The target is a DUF11 domain-containing protein.

Target sequence: MAATLEFRLTGGATNSDPNASLGGVMSSTEVSDTPMNNLFDNVSPAEAEAGDVEYRAIDIYNSGDAYATEVAVYMSIETSSPDTQIDLGYDSVGAHASDWNGPSITDEGDTPTDSGGGNISFGHYTSSNKLTLPGITPGEAVRVWLKRIVSAGAGNTSSDQGTLTVEYA

Starting nanobody, numbered sequentially along the chain: QVQLQESGGGLVQAGGSLRLSCKASGIGLIFAQMTWYRQAPGKERELVALIYLDGRTYTVDSVKGRFTISRDNVQNTVYLEMNNLKPEDTAVYYCNAFLVTTPEWYWGQGTQVTVSS

Computed backbone of the complex, before any changes:
Amino acid sequence: MAATLEFRLTGGATNSDPNASLGGVMSSTEVSDTPMNNLFDNVSPAEAEAGDVEYRAIDIYNSGDAYATEVAVYMSIETSSPDTQIDLGYDSVGAHASDWNGPSITDEGDTPTDSGGGNISFGHYTSSNKLTLPGITPGEAVRVWLKRIVSAGAGNTSSDQGTLTVEYA
Amino acid sequence: QVQLQESGGGLVQAGGSLRLSCKASGIGLIFAQMTWYRQAPGKERELVALIYLDGRTYTVDSVKGRFTISRDNVQNTVYLEMNNLKPEDTAVYYCNAFLVTTPEWYWGQGTQVTVSS
């Protein structure tokens, strides 16, 4: 028996478009593990000049047959540009069923709401300061929101790549 | 300050029943995923049962049908009803909380359950 945590898109059970991974129901589509460039578009020259904030939602899904404990998620490799940062937050519902229809956003720049009320609380998490998550039983998931922040006046950056890592026992 | 206090353990004969309680202070249970773990001597701590914020429960196969987790949000207490106890259920039972607002994990001190054959 072993827990196995994998990243899943959101945006509906059959969604395969990372640009539509904006909450709602967990998809059957697994996100490629590293780097996390599949979730966000490249930063355009206009976005780099003006600044930008974009959001994505993924699920950390237990596809294994054992309970995952001591779960934590963080940026293990930062974005390549110093002007780009990815912050993380999670939905306070905790672990949820695979068919849970959670809050969603229509536009990637809309601030996501938390199912418990208010907005998702974001922070910057690293290998030395990880986001602690609830335990995840087989067939359930935790909803993680990613917030990509591009500082105004940023240089032209071809990628907002970073690596997201989930640790568990 | 968050504290979890387990009670209700003790010595019981095989086939008997016990009810464990976990009294929480410093948190409201509506903000916590609550879990019972157990650890037998020389073994790793293992999941027994959990209750989600929305009241859904999960119980491991080895105790399914015999153990039931529940909670009382007014008393701020989580229970583990243990029926048809077997010697292999002998362990220290721990209450555990994940508080979704912090977020942090909290542990109780444990309560001993001993099932004699």

All structures and effects on binding described here come from computation, and none is measured.

## Variant 1: G28E, I30R, D54N

Together, G28E, I30R and D54N are predicted to disfavor complex formation compared with the starting design, our first reference. Binder residues G28 and I30 in CDR1 and D54 in CDR2 have no stable contact with the target, yet the variant cannot be placed on it reliably. Glycine allows backbone shapes that glutamate resists, so loop geometry may matter, but the contacts offer no explanation.

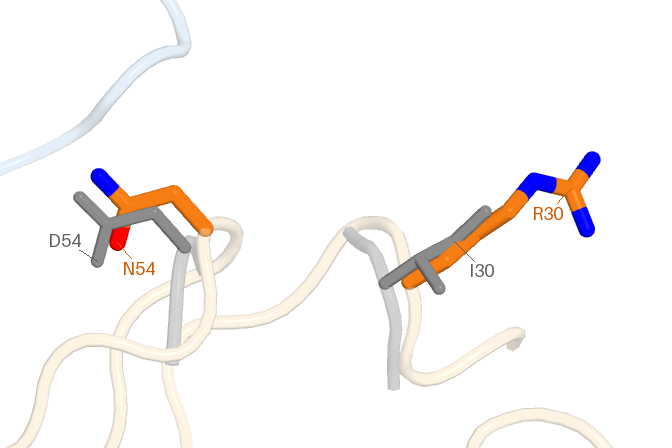
D54N and I30R, with no target residue near enough to draw; close-ups show old side chains in gray, new ones in orange and target residues in blue. These views use one predicted model apiece and draw its polar contacts as dashes; the text follows the consensus of the predictions, so the two can differ.

## Variant 2: L50I, Y58L, V100L

With L50I, Y58L and V100L, affinity is expected to decrease. In the reference's CDR2, L50 rests against target Y67 and T137, and Y58 also meets T137. In CDR3, V100 touches target S92 and hydrogen-bonds to target Y90 through its backbone. The replacements are all hydrophobic, but their shapes differ, and no dependable binding mode emerges. Any of them could be responsible.

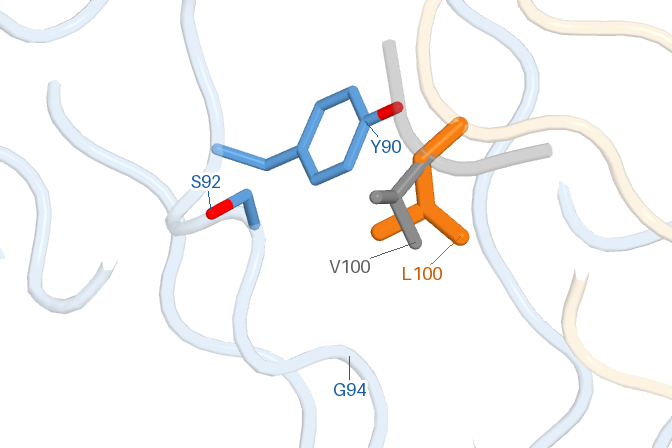
V100L with target Y90, S92 and G94.

## Variant 3: L99W

After L99W, the binder is predicted to bind about as before. Neither leucine nor tryptophan at this CDR3 position holds a lasting contact with the target, so the larger ring adds no evident binding surface. Binder Y52 gains a hydrogen bond to the backbone of target T137, without a net benefit. The reference keeps L99.

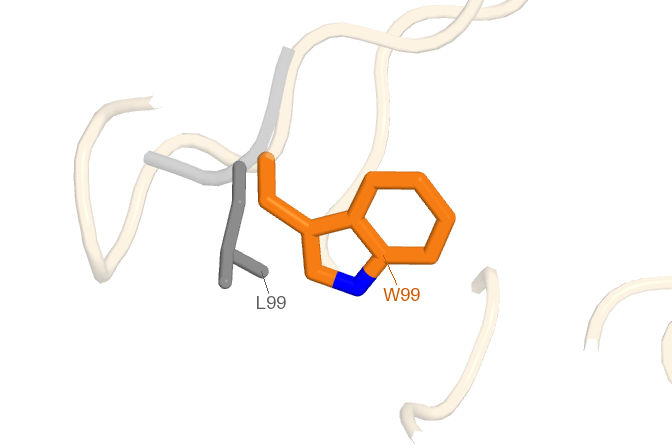
L99W, with no target residue close enough to show.

## Variant 4: L50W

Against the reference, the L50W variant loses on predicted affinity. Leucine lies against target Y67 and T137, whereas the tryptophan version yields no trustworthy complex. A large, rigid indole may simply not fit the space that leucine fills.

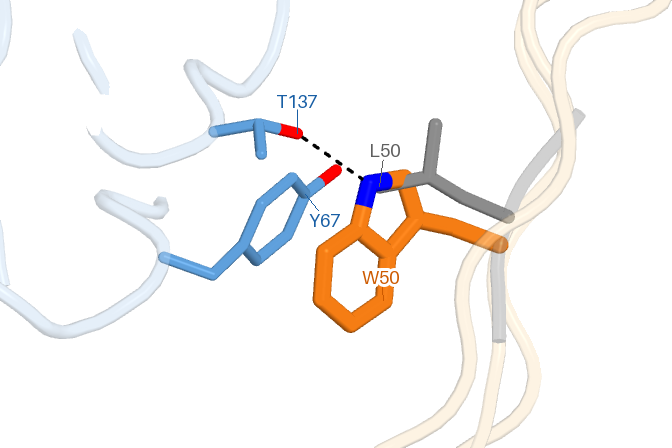
L50W beside target Y67 and T137.

## Variant 5: L29S, I30R, A32S

After L29S, I30R and A32S, the binder is predicted to hold the target much more tightly than the reference does. None of the original CDR1 residues engages the target consistently. Now R30 hydrogen-bonds to target S92 and the backbone of G116, a job suited to arginine's long reach and hydrogen-bond donors. Binder S32 brushes target S92, V93, G94 and P134, while S29 remains out of contact.

Elsewhere, binder Q33 gains a hydrogen bond to target Y67, and binder W105 gains one to the backbone of target L133. Binder Y52 and W105 give up packing against target E140 and G135, respectively. This variant becomes the reference. I30R also appears in variant 1, so its value probably depends on the accompanying substitutions.

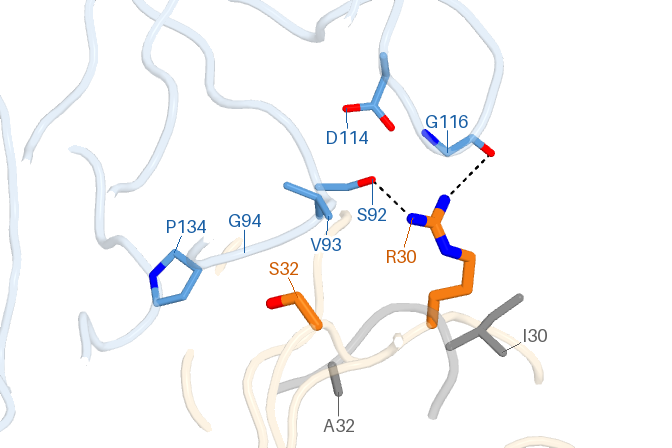
I30R and A32S near target S92, V93, G94, G116 and P134, with the old binder laid onto the new pose.

## Variant 6: Y52I, F98I, P103W

Expected affinity for Y52I, F98I and P103W together is severely compromised. In the reference, CDR2 residue Y52 lies against target A95 and T137 and hydrogen-bonds to T137 and the G135 backbone. In CDR3, F98 covers target Y90, T132, L133 and P134, and P103 meets Y90 and L131. Removing two aromatic rings while adding bulk at 103 leaves no credible docking arrangement, though the individual effects cannot be separated.

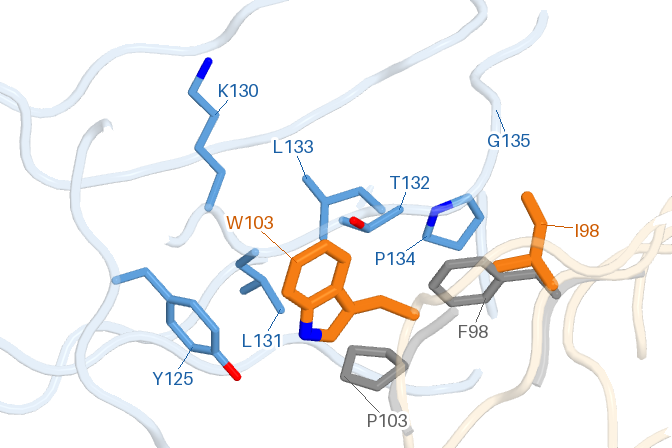
P103W and F98I near target L131, T132, L133 and P134, with the variant laid onto the reference pose.

## Variant 7: L50I

L50I alone is predicted to disfavor complex formation. Leucine reaches both target Y67 and T137, but isoleucine keeps only Y67. The two are isomers, so the difference appears to be shape: isoleucine branches closer to the backbone. With L50W, this suggests a closely fitted site, and L50 stays.

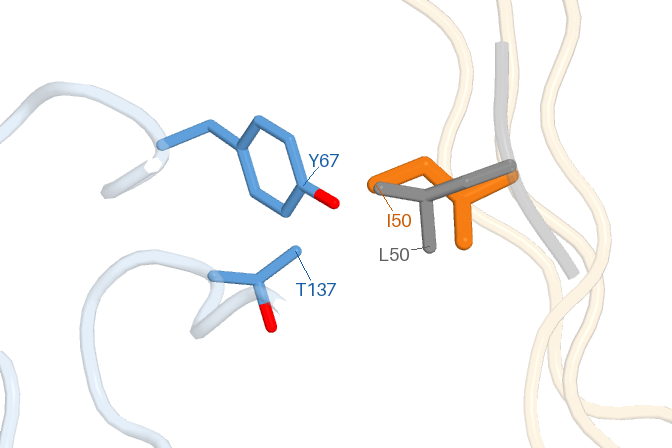
L50I with target Y67 and T137.

## Variant 8: E104R

With E104R, affinity is expected to stay put. This CDR3 position has no persistent target contact with either charge, which may explain why the reversal matters so little. The hydrogen bond from binder W105 to the target L133 backbone disappears at no clear cost. The substitution is not carried forward.

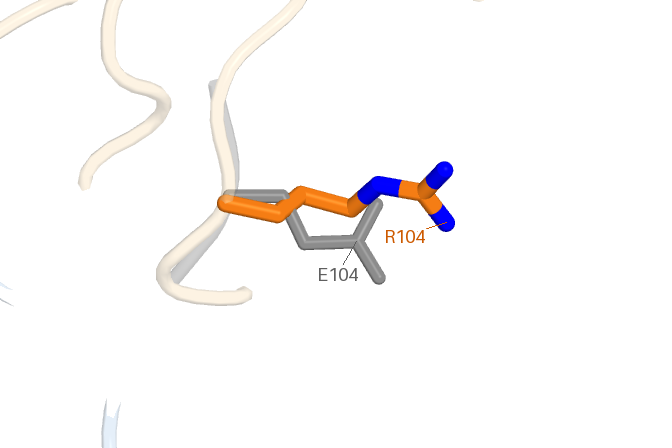
E104R, with no target residue within drawing range.

## Variant 9: P103F

After P103F, the binder is predicted to bind more loosely. Phenylalanine meets target Y90 and L131 just as proline does, but neighboring hydrogen bonds vanish: the binder V100 backbone to target Y90, and binder W105 to the target L133 backbone. Proline's compact, constrained ring may help CDR3 sit properly, so it is retained.

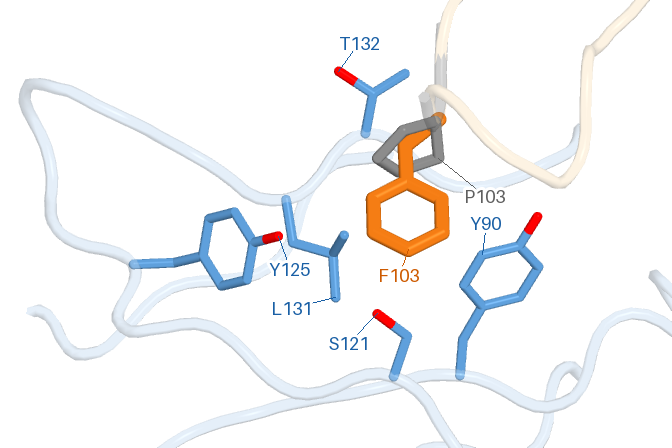
P103F near target Y90, Y125, L131 and T132.

## Variant 10: Y58G

Against the reference, the Y58G variant loses heavily on predicted affinity. The tyrosine lies across target T137 and P138, and with glycine the binder finds no convincing position. Glycine both removes that contact surface and makes the backbone more flexible, and either could be costly.

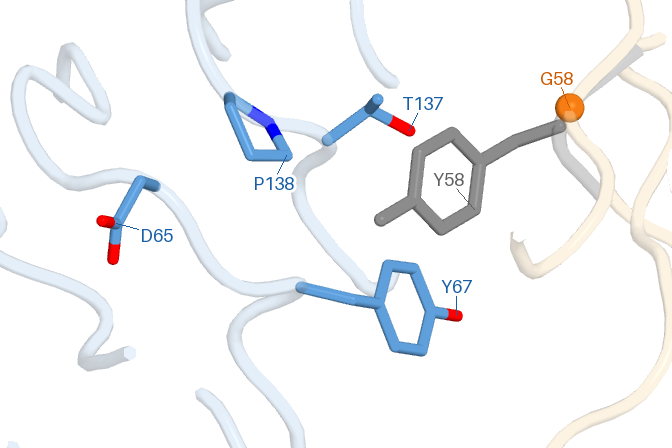
Y58G near target Y67, T137 and P138.

## Variant 11: R56L, Y58L, F98D

After R56L, Y58L and F98D, the binder is expected to hold the target far more loosely than the reference does. R56 in CDR2 forms a salt bridge with target E140 and a hydrogen bond to the A95 backbone, neither of which a leucine side chain can supply. Y58L reshapes the contact with target T137 and P138, and F98D brings a charge to the largely nonpolar patch around target L133 and P134. Each is a plausible liability, and the modelled complex is too uncertain to tell them apart.

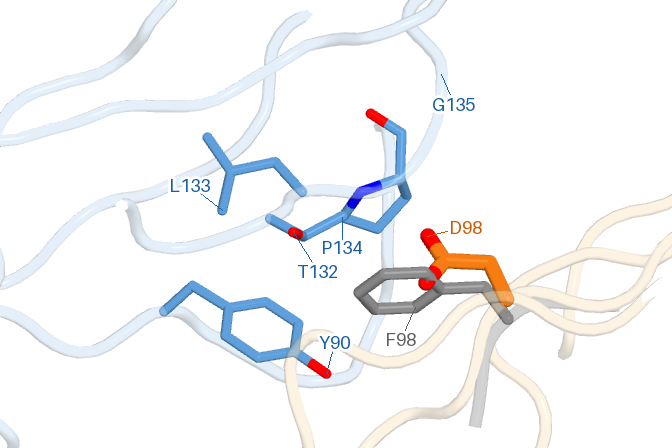
F98D near target Y90, T132, L133 and P134, with the variant laid onto the reference pose.

## Variant 12: R30S

Predicted affinity for R30S is compromised. Arginine's hydrogen bonds to target S92 and the G116 backbone are lost, and serine makes no lasting contact in their place. Serine is polar too, but presumably too short. This isolates R30 as a contributor within the reference, without showing that it accounts for the whole gain in variant 5.

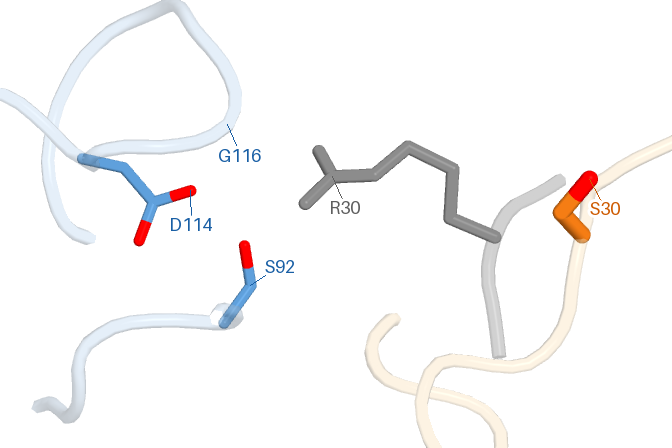
R30S with target S92, D114 and G116.

## Variant 13: T35V, Y58P, F98Y

Combined, T35V, Y58P and F98Y are predicted to leave complex formation about the same. At CDR1 position 35, valine grazes target Y67 much as threonine does. Binder P58 keeps target T137 but loses P138. Binder Y98 retains target T132, L133 and P134 and adds a hydrogen bond to the T132 backbone, while losing Y90.

Binder Q33 and Y52 pick up packing against target G135 and E140, respectively. Meanwhile, binder R30 loses its bond to target S92, and binder L50 loses target T137. Gains and losses may cancel, and the reference stands. Evidently position 58 can do without an aromatic ring in this combination, perhaps because proline, unlike glycine, offers rigidity and some contact surface.

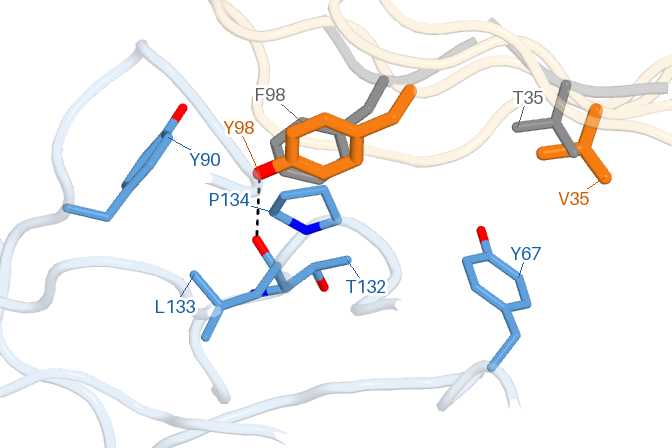
F98Y and T35V with target Y67, Y90, T132, L133 and P134.

## Variant 14: L50I, Y52F, W105F

With L50I, Y52F and W105F, affinity is expected to fall sharply. L50I is already unfavorable alone. Y52F removes a hydroxyl from a residue that hydrogen-bonds to target G135 and T137. In CDR3, W105F shrinks the ring resting on target P134 and removes the indole NH, a likely donor to the L133 backbone. No well-defined complex remains to show which loss matters most.

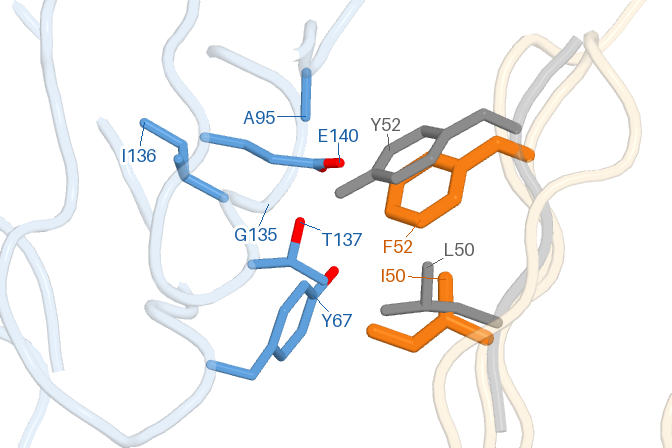
Y52F and L50I near target Y67, A95, G135, T137 and E140.

## Variant 15: W105Y

After W105Y, the binder is predicted to bind far more loosely. Tryptophan rests on target P134 and hydrogen-bonds to the L133 backbone. Tyrosine keeps both interactions, adds packing against T132 and L133, and bonds to the G135 backbone. Binder R30 does lose its bond to target S92, but that also happens in variant 13 without a net penalty. The contacts do not explain this drop, and W105 stays.

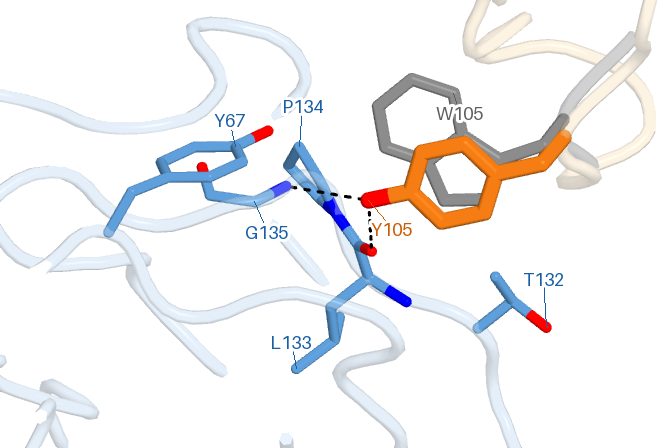
W105Y with target T132, L133, P134 and G135.

## Variant 16: Y58I, L99Y, P103T

Against the reference, the variant with Y58I, L99Y and P103T loses by a wide margin on predicted affinity. The substitutions replace the ring over target T137 and P138, enlarge a residue that only skims target Y90, and remove the proline next to target Y90 and L131. The binder's placement becomes unreliable. Changes at 58 and 103 are plausible causes, given the earlier single substitutions, but none is isolated here.

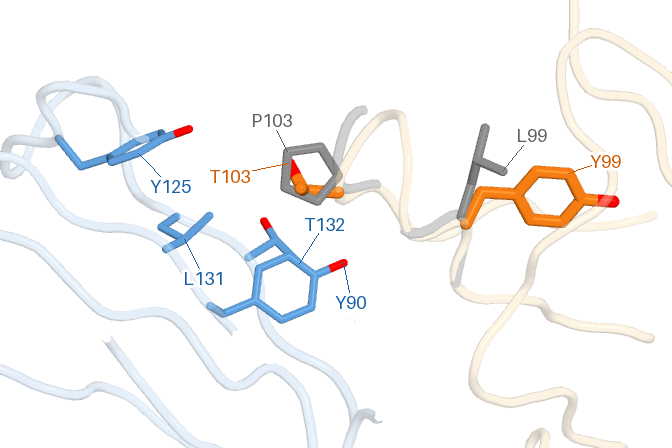
P103T and L99Y near target Y90, Y125, L131 and T132.

## Variant 17: L99G

After L99G, the binder is predicted to hold the target much more tightly than the reference does. Glycine, like leucine, has only glancing contact with target Y90. The new contacts are in CDR2, where binder L53 and D54 now meet target V93. Binder R30 loses its bond to target S92, while the V100 backbone bond and P103 packing with target Y90 both disappear.

Since tryptophan at 99 makes little difference in the starting design, the benefit may come from glycine's backbone freedom, letting the binder settle differently. The contacts alone cannot establish that. L99G is carried forward.

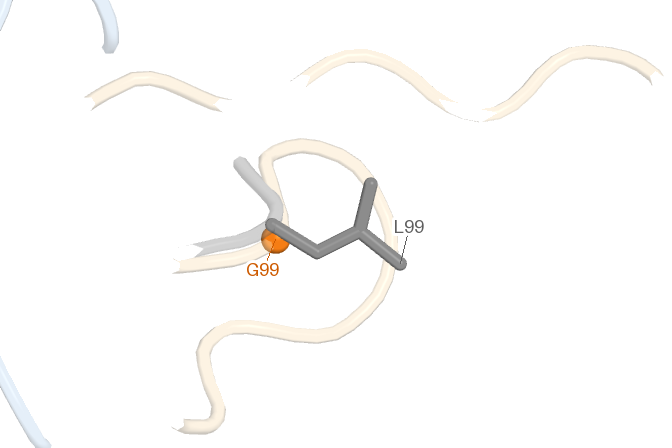
L99G, with no target residue near enough to appear.

## The resulting design

Variant 17 is the best design overall, carrying L29S, I30R, A32S and L99G. Its modelled interface is confident, and its predicted binding is far stronger than that of the start.

Final sequence: QVQLQESGGGLVQAGGSLRLSCKASGIGSRFSQMTWYRQAPGKERELVALIYLDGRTYTVDSVKGRFTISRDNVQNTVYLEMNNLKPEDTAVYYCNAFGVTTPEWYWGQGTQVTVSS

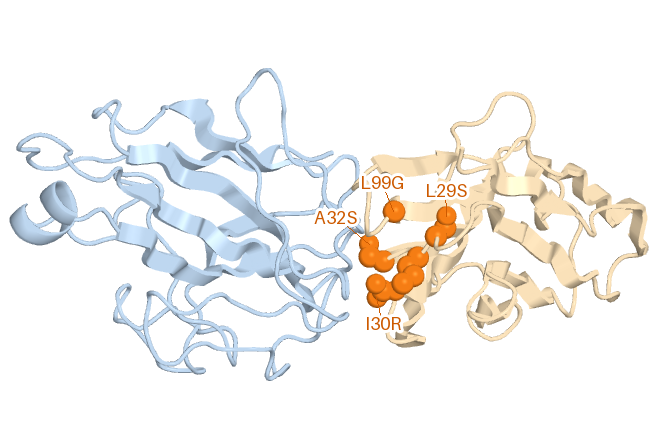
The whole final complex, with the target in pale blue, the binder in pale orange and side chains that differ from the start as orange spheres.

## What this target wants

The predictions favor a binder that covers the target's mostly loop-based surface from T132 to P138 with well-fitted side chains. Binder F98 and W105 lie against the stretch around target P134, while L50, Y52 and Y58 gather around target T137. Leucine is preferred at 50, where it also meets target Y67, and tryptophan at 105. Tyrosine at 98 and proline at 58 appear tolerable, but only one combination supports this.

Polar contacts accompany that packing. Binder R30 reaches the target G116 backbone, and its length appears to matter. Binder Q33 bonds to target Y67 and G135, Y52 to G135 and T137, and R56 pairs with target E140, although these positions are never tested alone. The favored design also has serines at 29 and 32, glycine at 99, and proline at 103 against target L131.

The predictions discourage isoleucine or tryptophan at 50, glycine at 58, serine at 30, phenylalanine at 103 and tyrosine at 105. Extra bulk at 99 and charge reversal at 104 offer no expected gain.